# Mutating a minibinder against a Mucorales coatomer WD associated region domain-containing protein

Target sequence: MEEDGTPENYAWFISRGAEMCDVGDGVSSKPNTCTLHKLVYPTQPGGAFRLEEVKKYKHEDYHANSWLVKITSNGRYILAPTIYGQIFVFNILTGQLTAILKDHEDIEVRDVIFHPYRPLVFSSGDDGCVKVYTYKTHTDHEGQDMDVALDISIV

Starting binder: RRKYMFQIQINGVDFIFFFDDDDDDDEEELIAALTKELEKIASRRSDDDDDSSEQLYFAIKIFIAFIKAYLKKMKKKGKKYVYIQITFSIIR

A model of the two together, with the target as the first chain:
Amino acid sequence: MEEDGTPENYAWFISRGAEMCDVGDGVSSKPNTCTLHKLVYPTQPGGAFRLEEVKKYKHEDYHANSWLVKITSNGRYILAPTIYGQIFVFNILTGQLTAILKDHEDIEVRDVIFHPYRPLVFSSGDDGCVKVYTYKTHTDHEGQDMDVALDISIV
Amino acid sequence: RRKYMFQIQINGVDFIFFFDDDDDDDEEELIAALTKELEKIASRRSDDDDDSSEQLYFAIKIFIAFIKAYLKKMKKKGKKYVYIQITFSIIR
């Protein structure tokens, strides 16, 4: 559900994180959650900002409790790497997990990026590899997102 | 203790800021560091592109506003957040 007809007085942010367990060990073992935030900013100078949580993206196997495990987005998908060689792909609008890319070794995937002009994704991990993925933007029925992640390695 | 990683991409370059939430004084240090980076980025704009400079300055102001609002919200919740990592990517 989206609001329409409103002026563009906001910005979108994404985050990932996990709450700490209350067992006092100081290290969270819970899966991470990605969150879409909407920052509504004032229409006049000196006005107040308002931060709204819009949507959360979850999966029980989404483990990313490590430093410098970067999520990214192209506005349609969130790419969320894990500490176990996976990259979770969430559809921002629907909230659904559309893919789990499992081509790195079982160790941190640190960074993932979208190519700005091609249907390509690049990932790098602690396994010393760079993986390149292509996907089809097979838009069935005028804008239905039927993405198919294809596994391509060019290391 | 809670550790935050705030990230913004400016002209294809990622800027990453770390914040260790020991007390409220660290928030002022984070904002000062962001402000210092703003001044540094602005001084490197000797290429003179007025529209790009205004967009960049505005994007950084929005980023700082997000950080302030987010940290305030997390403090108001009263939940225990110890050693969580939060990564931000700005969309749109």

All structures and changes in binding described here were computed, and none was confirmed by measurement.

## Helix 2 and the ends of strand 3

A65N was predicted to leave binding essentially unchanged. Ala65, in the binder's helix 2, rested against target Phe49, and asparagine kept that contact, suggesting room for a somewhat larger, polar group. The starting design remained the incumbent.

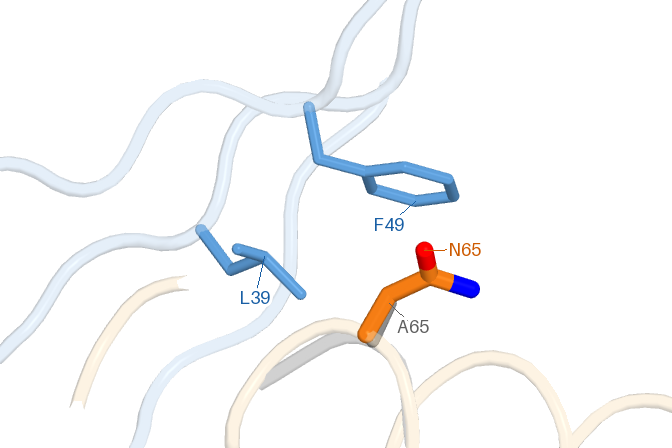
A65N beside target Leu39 and Phe49, with the old side chain in gray, the new one in orange and target residues in blue. Dashes in these pictures mark polar contacts in a single prediction; the discussion ignores those that don't recur across predictions.

For predicted binding, V82R was inconsequential. In strand 3, arginine retained valine's contact with target Met20, reached target Trp67 and made a backbone hydrogen bond with target Ala18. Binder Lys77 gained a salt bridge to target Glu53, but binder Lys3 and Phe18 lost Trp67. Gains and losses may have cancelled, and the mutation was dropped.

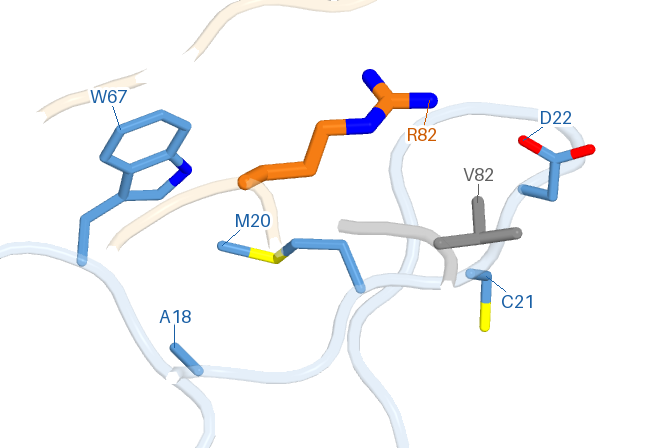
V82R with target Ala18, Met20, Cys21, Asp22 and Trp67, the old binder overlaid on the new pose.

The R92N mutant, modelled with the target, seemed no different as a binder and was not kept. The binder's terminal arginine had formed a salt bridge with target Glu8, whereas asparagine found no lasting partner. That ion pair apparently contributed little, as is common at flexible chain ends.

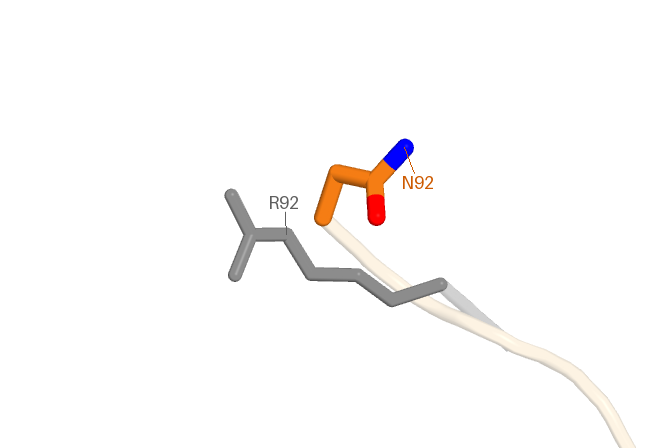
R92N, the old binder overlaid on the new pose, with no target residue near enough to draw.

F63L weakened predicted binding and was rejected. Both side chains only grazed target Phe13 from helix 2, and binder Tyr83 even gained a contact with target Val27. The contacts did not explain the decline.

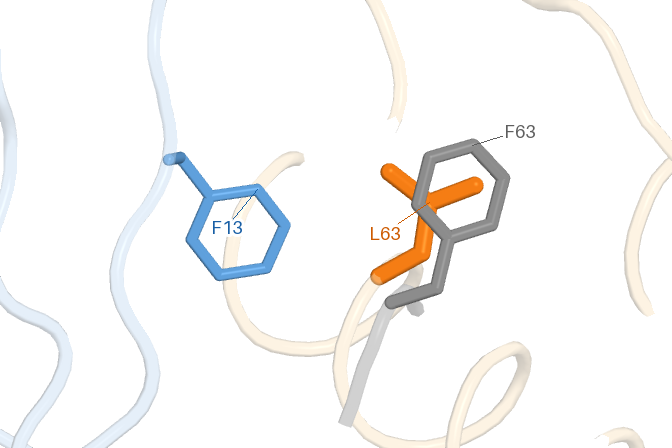
F63L beside target Phe13.

## Along strand 3

For computed binding, I86V made little difference. Binder Ile86 had brushed target Ser15, while the shorter valine settled against target Phe13, and binder Lys73 gained a hydrogen bond to the backbone of target Leu51. Either β-branched residue seemed acceptable, and the incumbent stood.

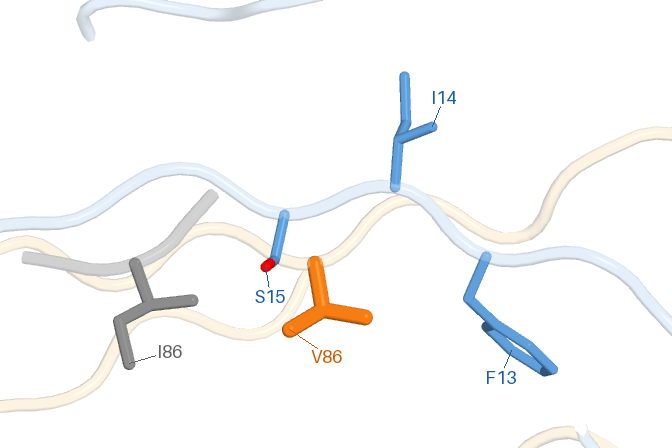
I86V with target Phe13, Ile14 and Ser15, the old binder overlaid on the new pose.

The S89L mutant looked about as strong as the incumbent when modelled. Binder Ser89 had only skimmed target Trp12, Phe13 and Ile14. Leucine lay against Trp12 and Ile14 and made a backbone hydrogen bond with Trp12, but binder Met5 lost target Leu68. The added hydrophobic contact brought no net benefit, so serine stayed.

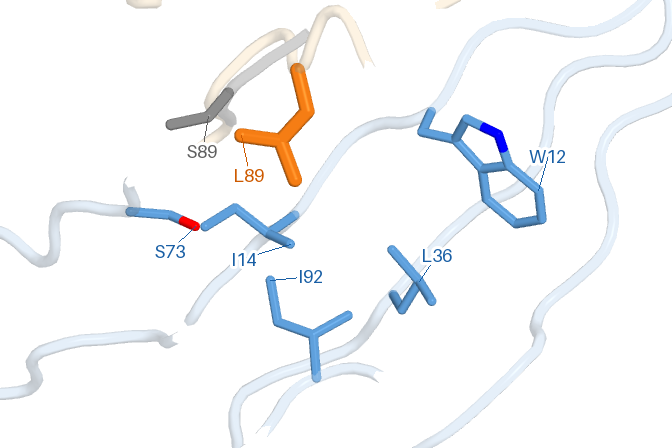
S89L with target Trp12, Ile14, Leu36, Ser73 and Ile92, the old binder overlaid on the new pose.

Q85D left predicted binding about where it was. Binder Gln85 had scarcely reached target Arg16, whereas aspartate engaged it through packing, a salt bridge and a backbone hydrogen bond. The cost of stripping water from the charges may have offset their attraction. The mutation was not adopted.

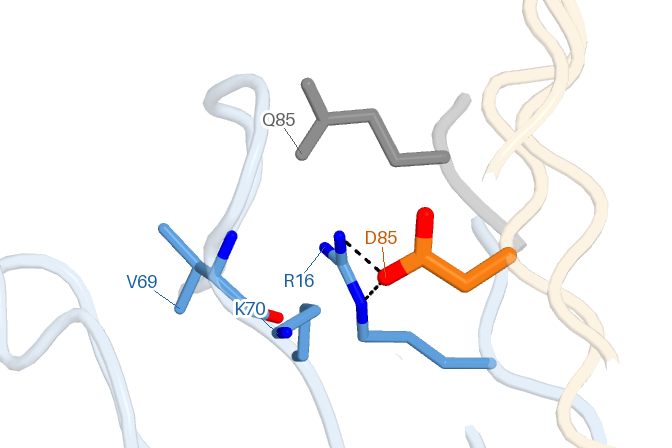
Q85D with target Arg16, Val69 and Lys70, the old binder overlaid on the new pose.

## Helix 2 and the binder's tail

For predicted binding, F66L was severely harmful and was discarded. From helix 2, Phe66 had nestled among target Phe13, His37 and Leu51. With leucine, no reliable binding arrangement emerged. Hydrophobicity alone seemed insufficient, perhaps because the site needed a broad, flat ring.

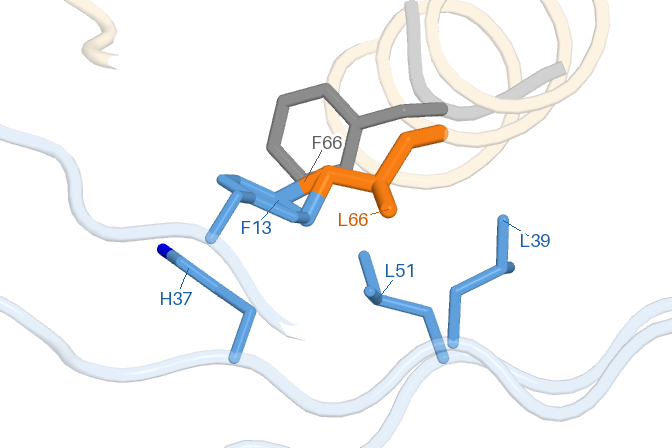
F66L with target Phe13, His37, Leu39 and Leu51.

The modelled I90V mutant appeared to bind much like the incumbent, which was retained. Near the end of strand 3, isoleucine had lightly touched target Trp12, and valine made no persistent contact. The missing carbon seemed dispensable.

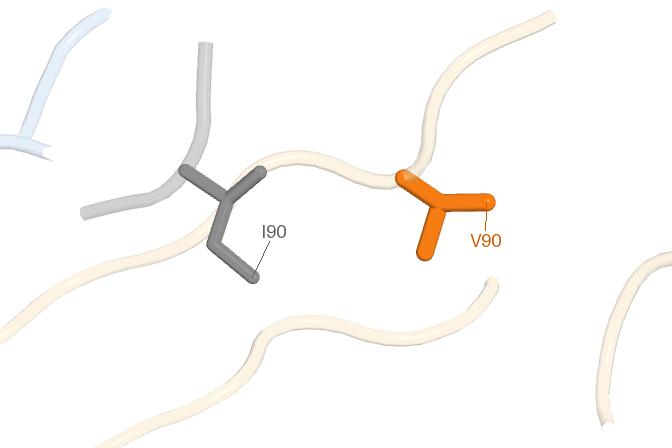
I90V, the old binder overlaid on the new pose, with no target residue within drawing range.

F66Y greatly weakened predicted binding and was rejected. Tyrosine preserved the ring that had met target Phe13, His37 and Leu51, yet the mutant could not be placed on the target with confidence. Its hydroxyl may have been too bulky or polar. Together with the leucine result, this suggested a snug site suited to phenylalanine.

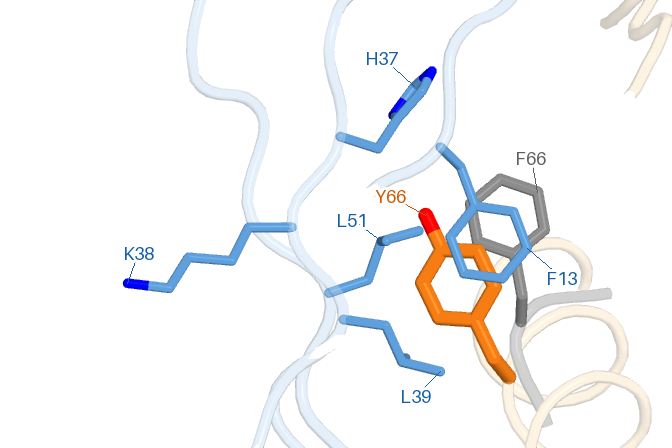
F66Y laid onto the earlier design's pose, with target Phe13, His37, Lys38, Leu39 and Leu51.

For computed binding, K73E was inconsequential. Lys73, in helix 2, had hovered at the edge of target Leu51, Glu52 and Glu53, while glutamate only grazed Leu51. Even a charge reversal was tolerated, probably because the side chain could stay in solvent. The starting design was still the incumbent.

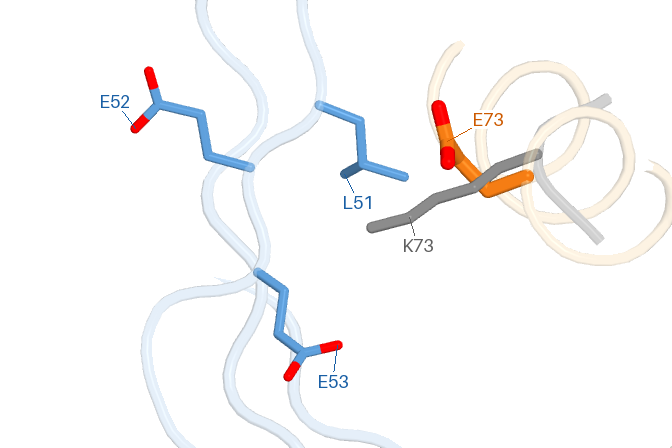
K73E with target Leu51, Glu52 and Glu53.

## The middle of strand 3

The T87I mutant, modelled in complex, was seemingly a stronger binder and became the incumbent. Binder Thr87 had made only glancing contact with target Ile14 and Ile71. Isoleucine packed against target Ile71 and Thr72, and its backbone hydrogen-bonded with Ile14. It kept threonine's strand-friendly branching while offering more nonpolar surface, which plausibly suited this patch. The binder also shifted, bringing its Phe63 onto target Phe13 as its Ile62 left that residue, so the gain may not have been purely local.

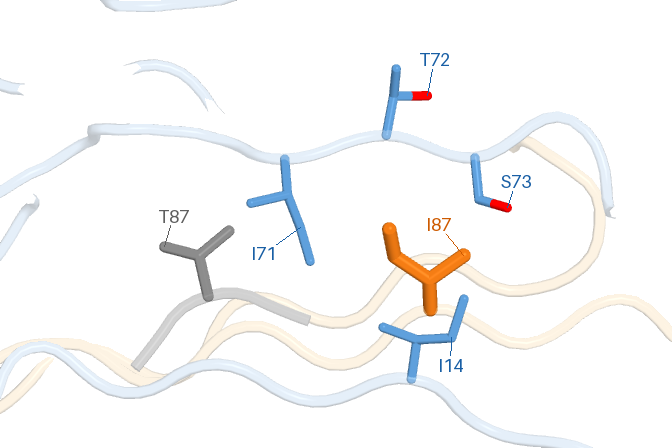
T87I with target Ile14, Ile71, Thr72 and Ser73, the old binder overlaid on the new pose.

S89L, now added to T87I, strengthened predicted binding, and the double mutant became the incumbent. Where binder Ser89 had just brushed target Trp12, leucine again packed against Trp12 and Ile14 and formed a backbone hydrogen bond with Trp12. Binder Phe66 gained target Leu39, while binder Met5 traded target Leu68 for Lys70. Since the same local contacts had earlier brought no benefit, leucine's value probably depended on Ile87 or the pose that came with it.

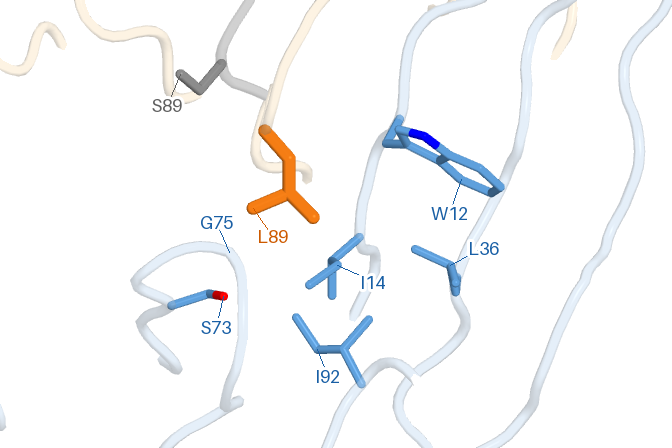
S89L with target Trp12, Ile14, Leu36, Ser73, Gly75 and Ile92.

For predicted binding, I84Y was harmful and was dropped. Neither side chain made more than marginal contact with target Arg16 and Gly17. However, neighbouring binder Tyr83 lost target Ala18 and Ser66, and binder Met5 lost target Trp67. The larger ring may have disturbed the strand's seating.

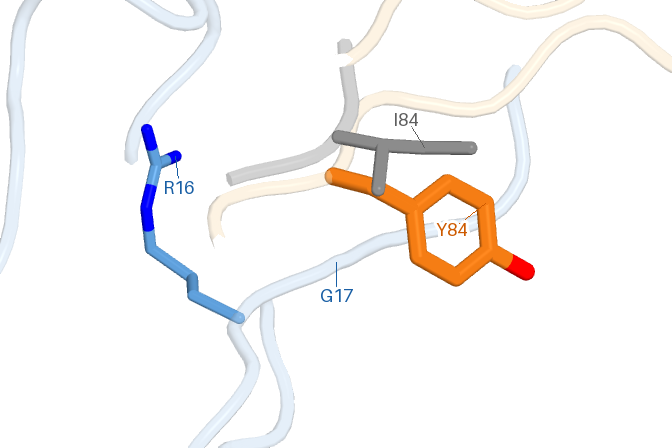
I84Y with target Arg16 and Gly17.

The Q85D mutant of the current incumbent seemed a weaker binder when modelled, and was rejected. Binder Gln85 by now contacted target Lys70 and hydrogen-bonded with the backbones of target Arg16 and Ile71. Aspartate kept all of this and added packing and the Arg16 salt bridge. Elsewhere, though, binder Met5, Phe66 and Tyr83 lost target Lys70, Leu39 and Ala18, respectively. The salt bridge had helped in neither background, and aspartate's poor strand propensity may have cost more once the strand was closely paired.

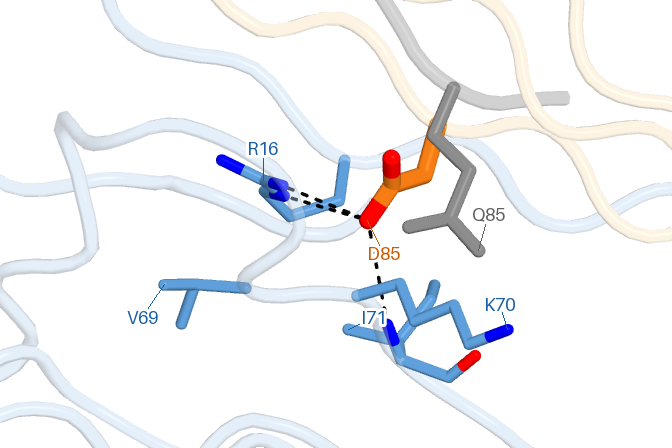
Q85D with target Arg16, Val69, Lys70 and Ile71.

## Helix 2 at target Phe13

F63W weakened predicted binding and was not kept. Tryptophan preserved the contact with target Phe13, and binder Asp14 gained a salt bridge to target Lys70, but binder Lys3 and Phe18 lost target Trp67. With both a smaller and a larger replacement faring worse, phenylalanine's shape may have helped position helix 2 within the binder.

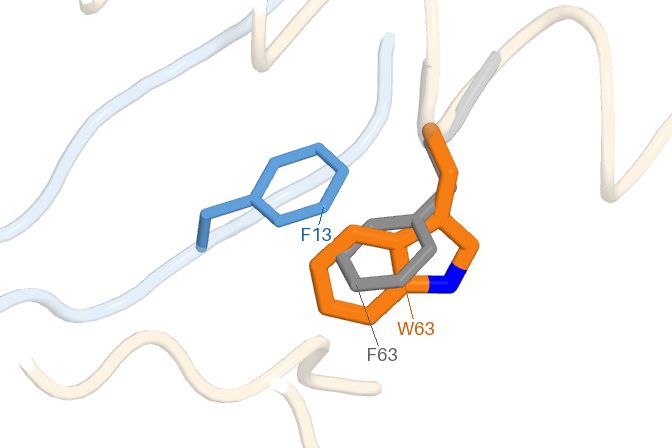
F63W beside target Phe13.

## What the target wants

The best design carried T87I and S89L and was predicted to bind far better than the start.

Final binder: RRKYMFQIQINGVDFIFFFDDDDDDDEEELIAALTKELEKIASRRSDDDDDSSEQLYFAIKIFIAFIKAYLKKMKKKGKKYVYIQIIFLIIR

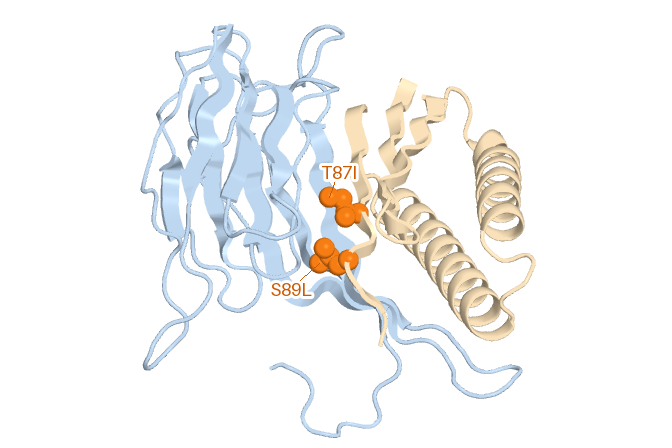
The final complex, with the target in pale blue, the binder in pale orange and the mutated side chains as orange spheres.

The predictions favored a binder whose strand 3 and flanking loops paired, backbone to backbone, with target Tyr10, Trp12, Ile14, Arg16, Ala18 and Met20. Along that strand they favored aliphatic side chains together at binder positions 87 and 89: isoleucine against target Ile71 and Thr72, and leucine against target Trp12 and Ile14.

In helix 2, they favored phenylalanine at 66, among target Phe13, His37, Leu39 and Leu51, and at 63, against Phe13. Binder Lys3, Met5, Phe18 and Tyr83 covered target Trp67, although those positions were never mutated.

The substitutions to avoid, by these predictions, were above all leucine or tyrosine at binder position 66, followed by leucine or tryptophan at 63, tyrosine at 84 and aspartate at 85. Binder positions 65, 73, 82, 86, 90 and 92 tolerated the changes tried in the starting design. No mutant that added a salt bridge improved predicted binding, and the gains came with nonpolar packing along the paired strand.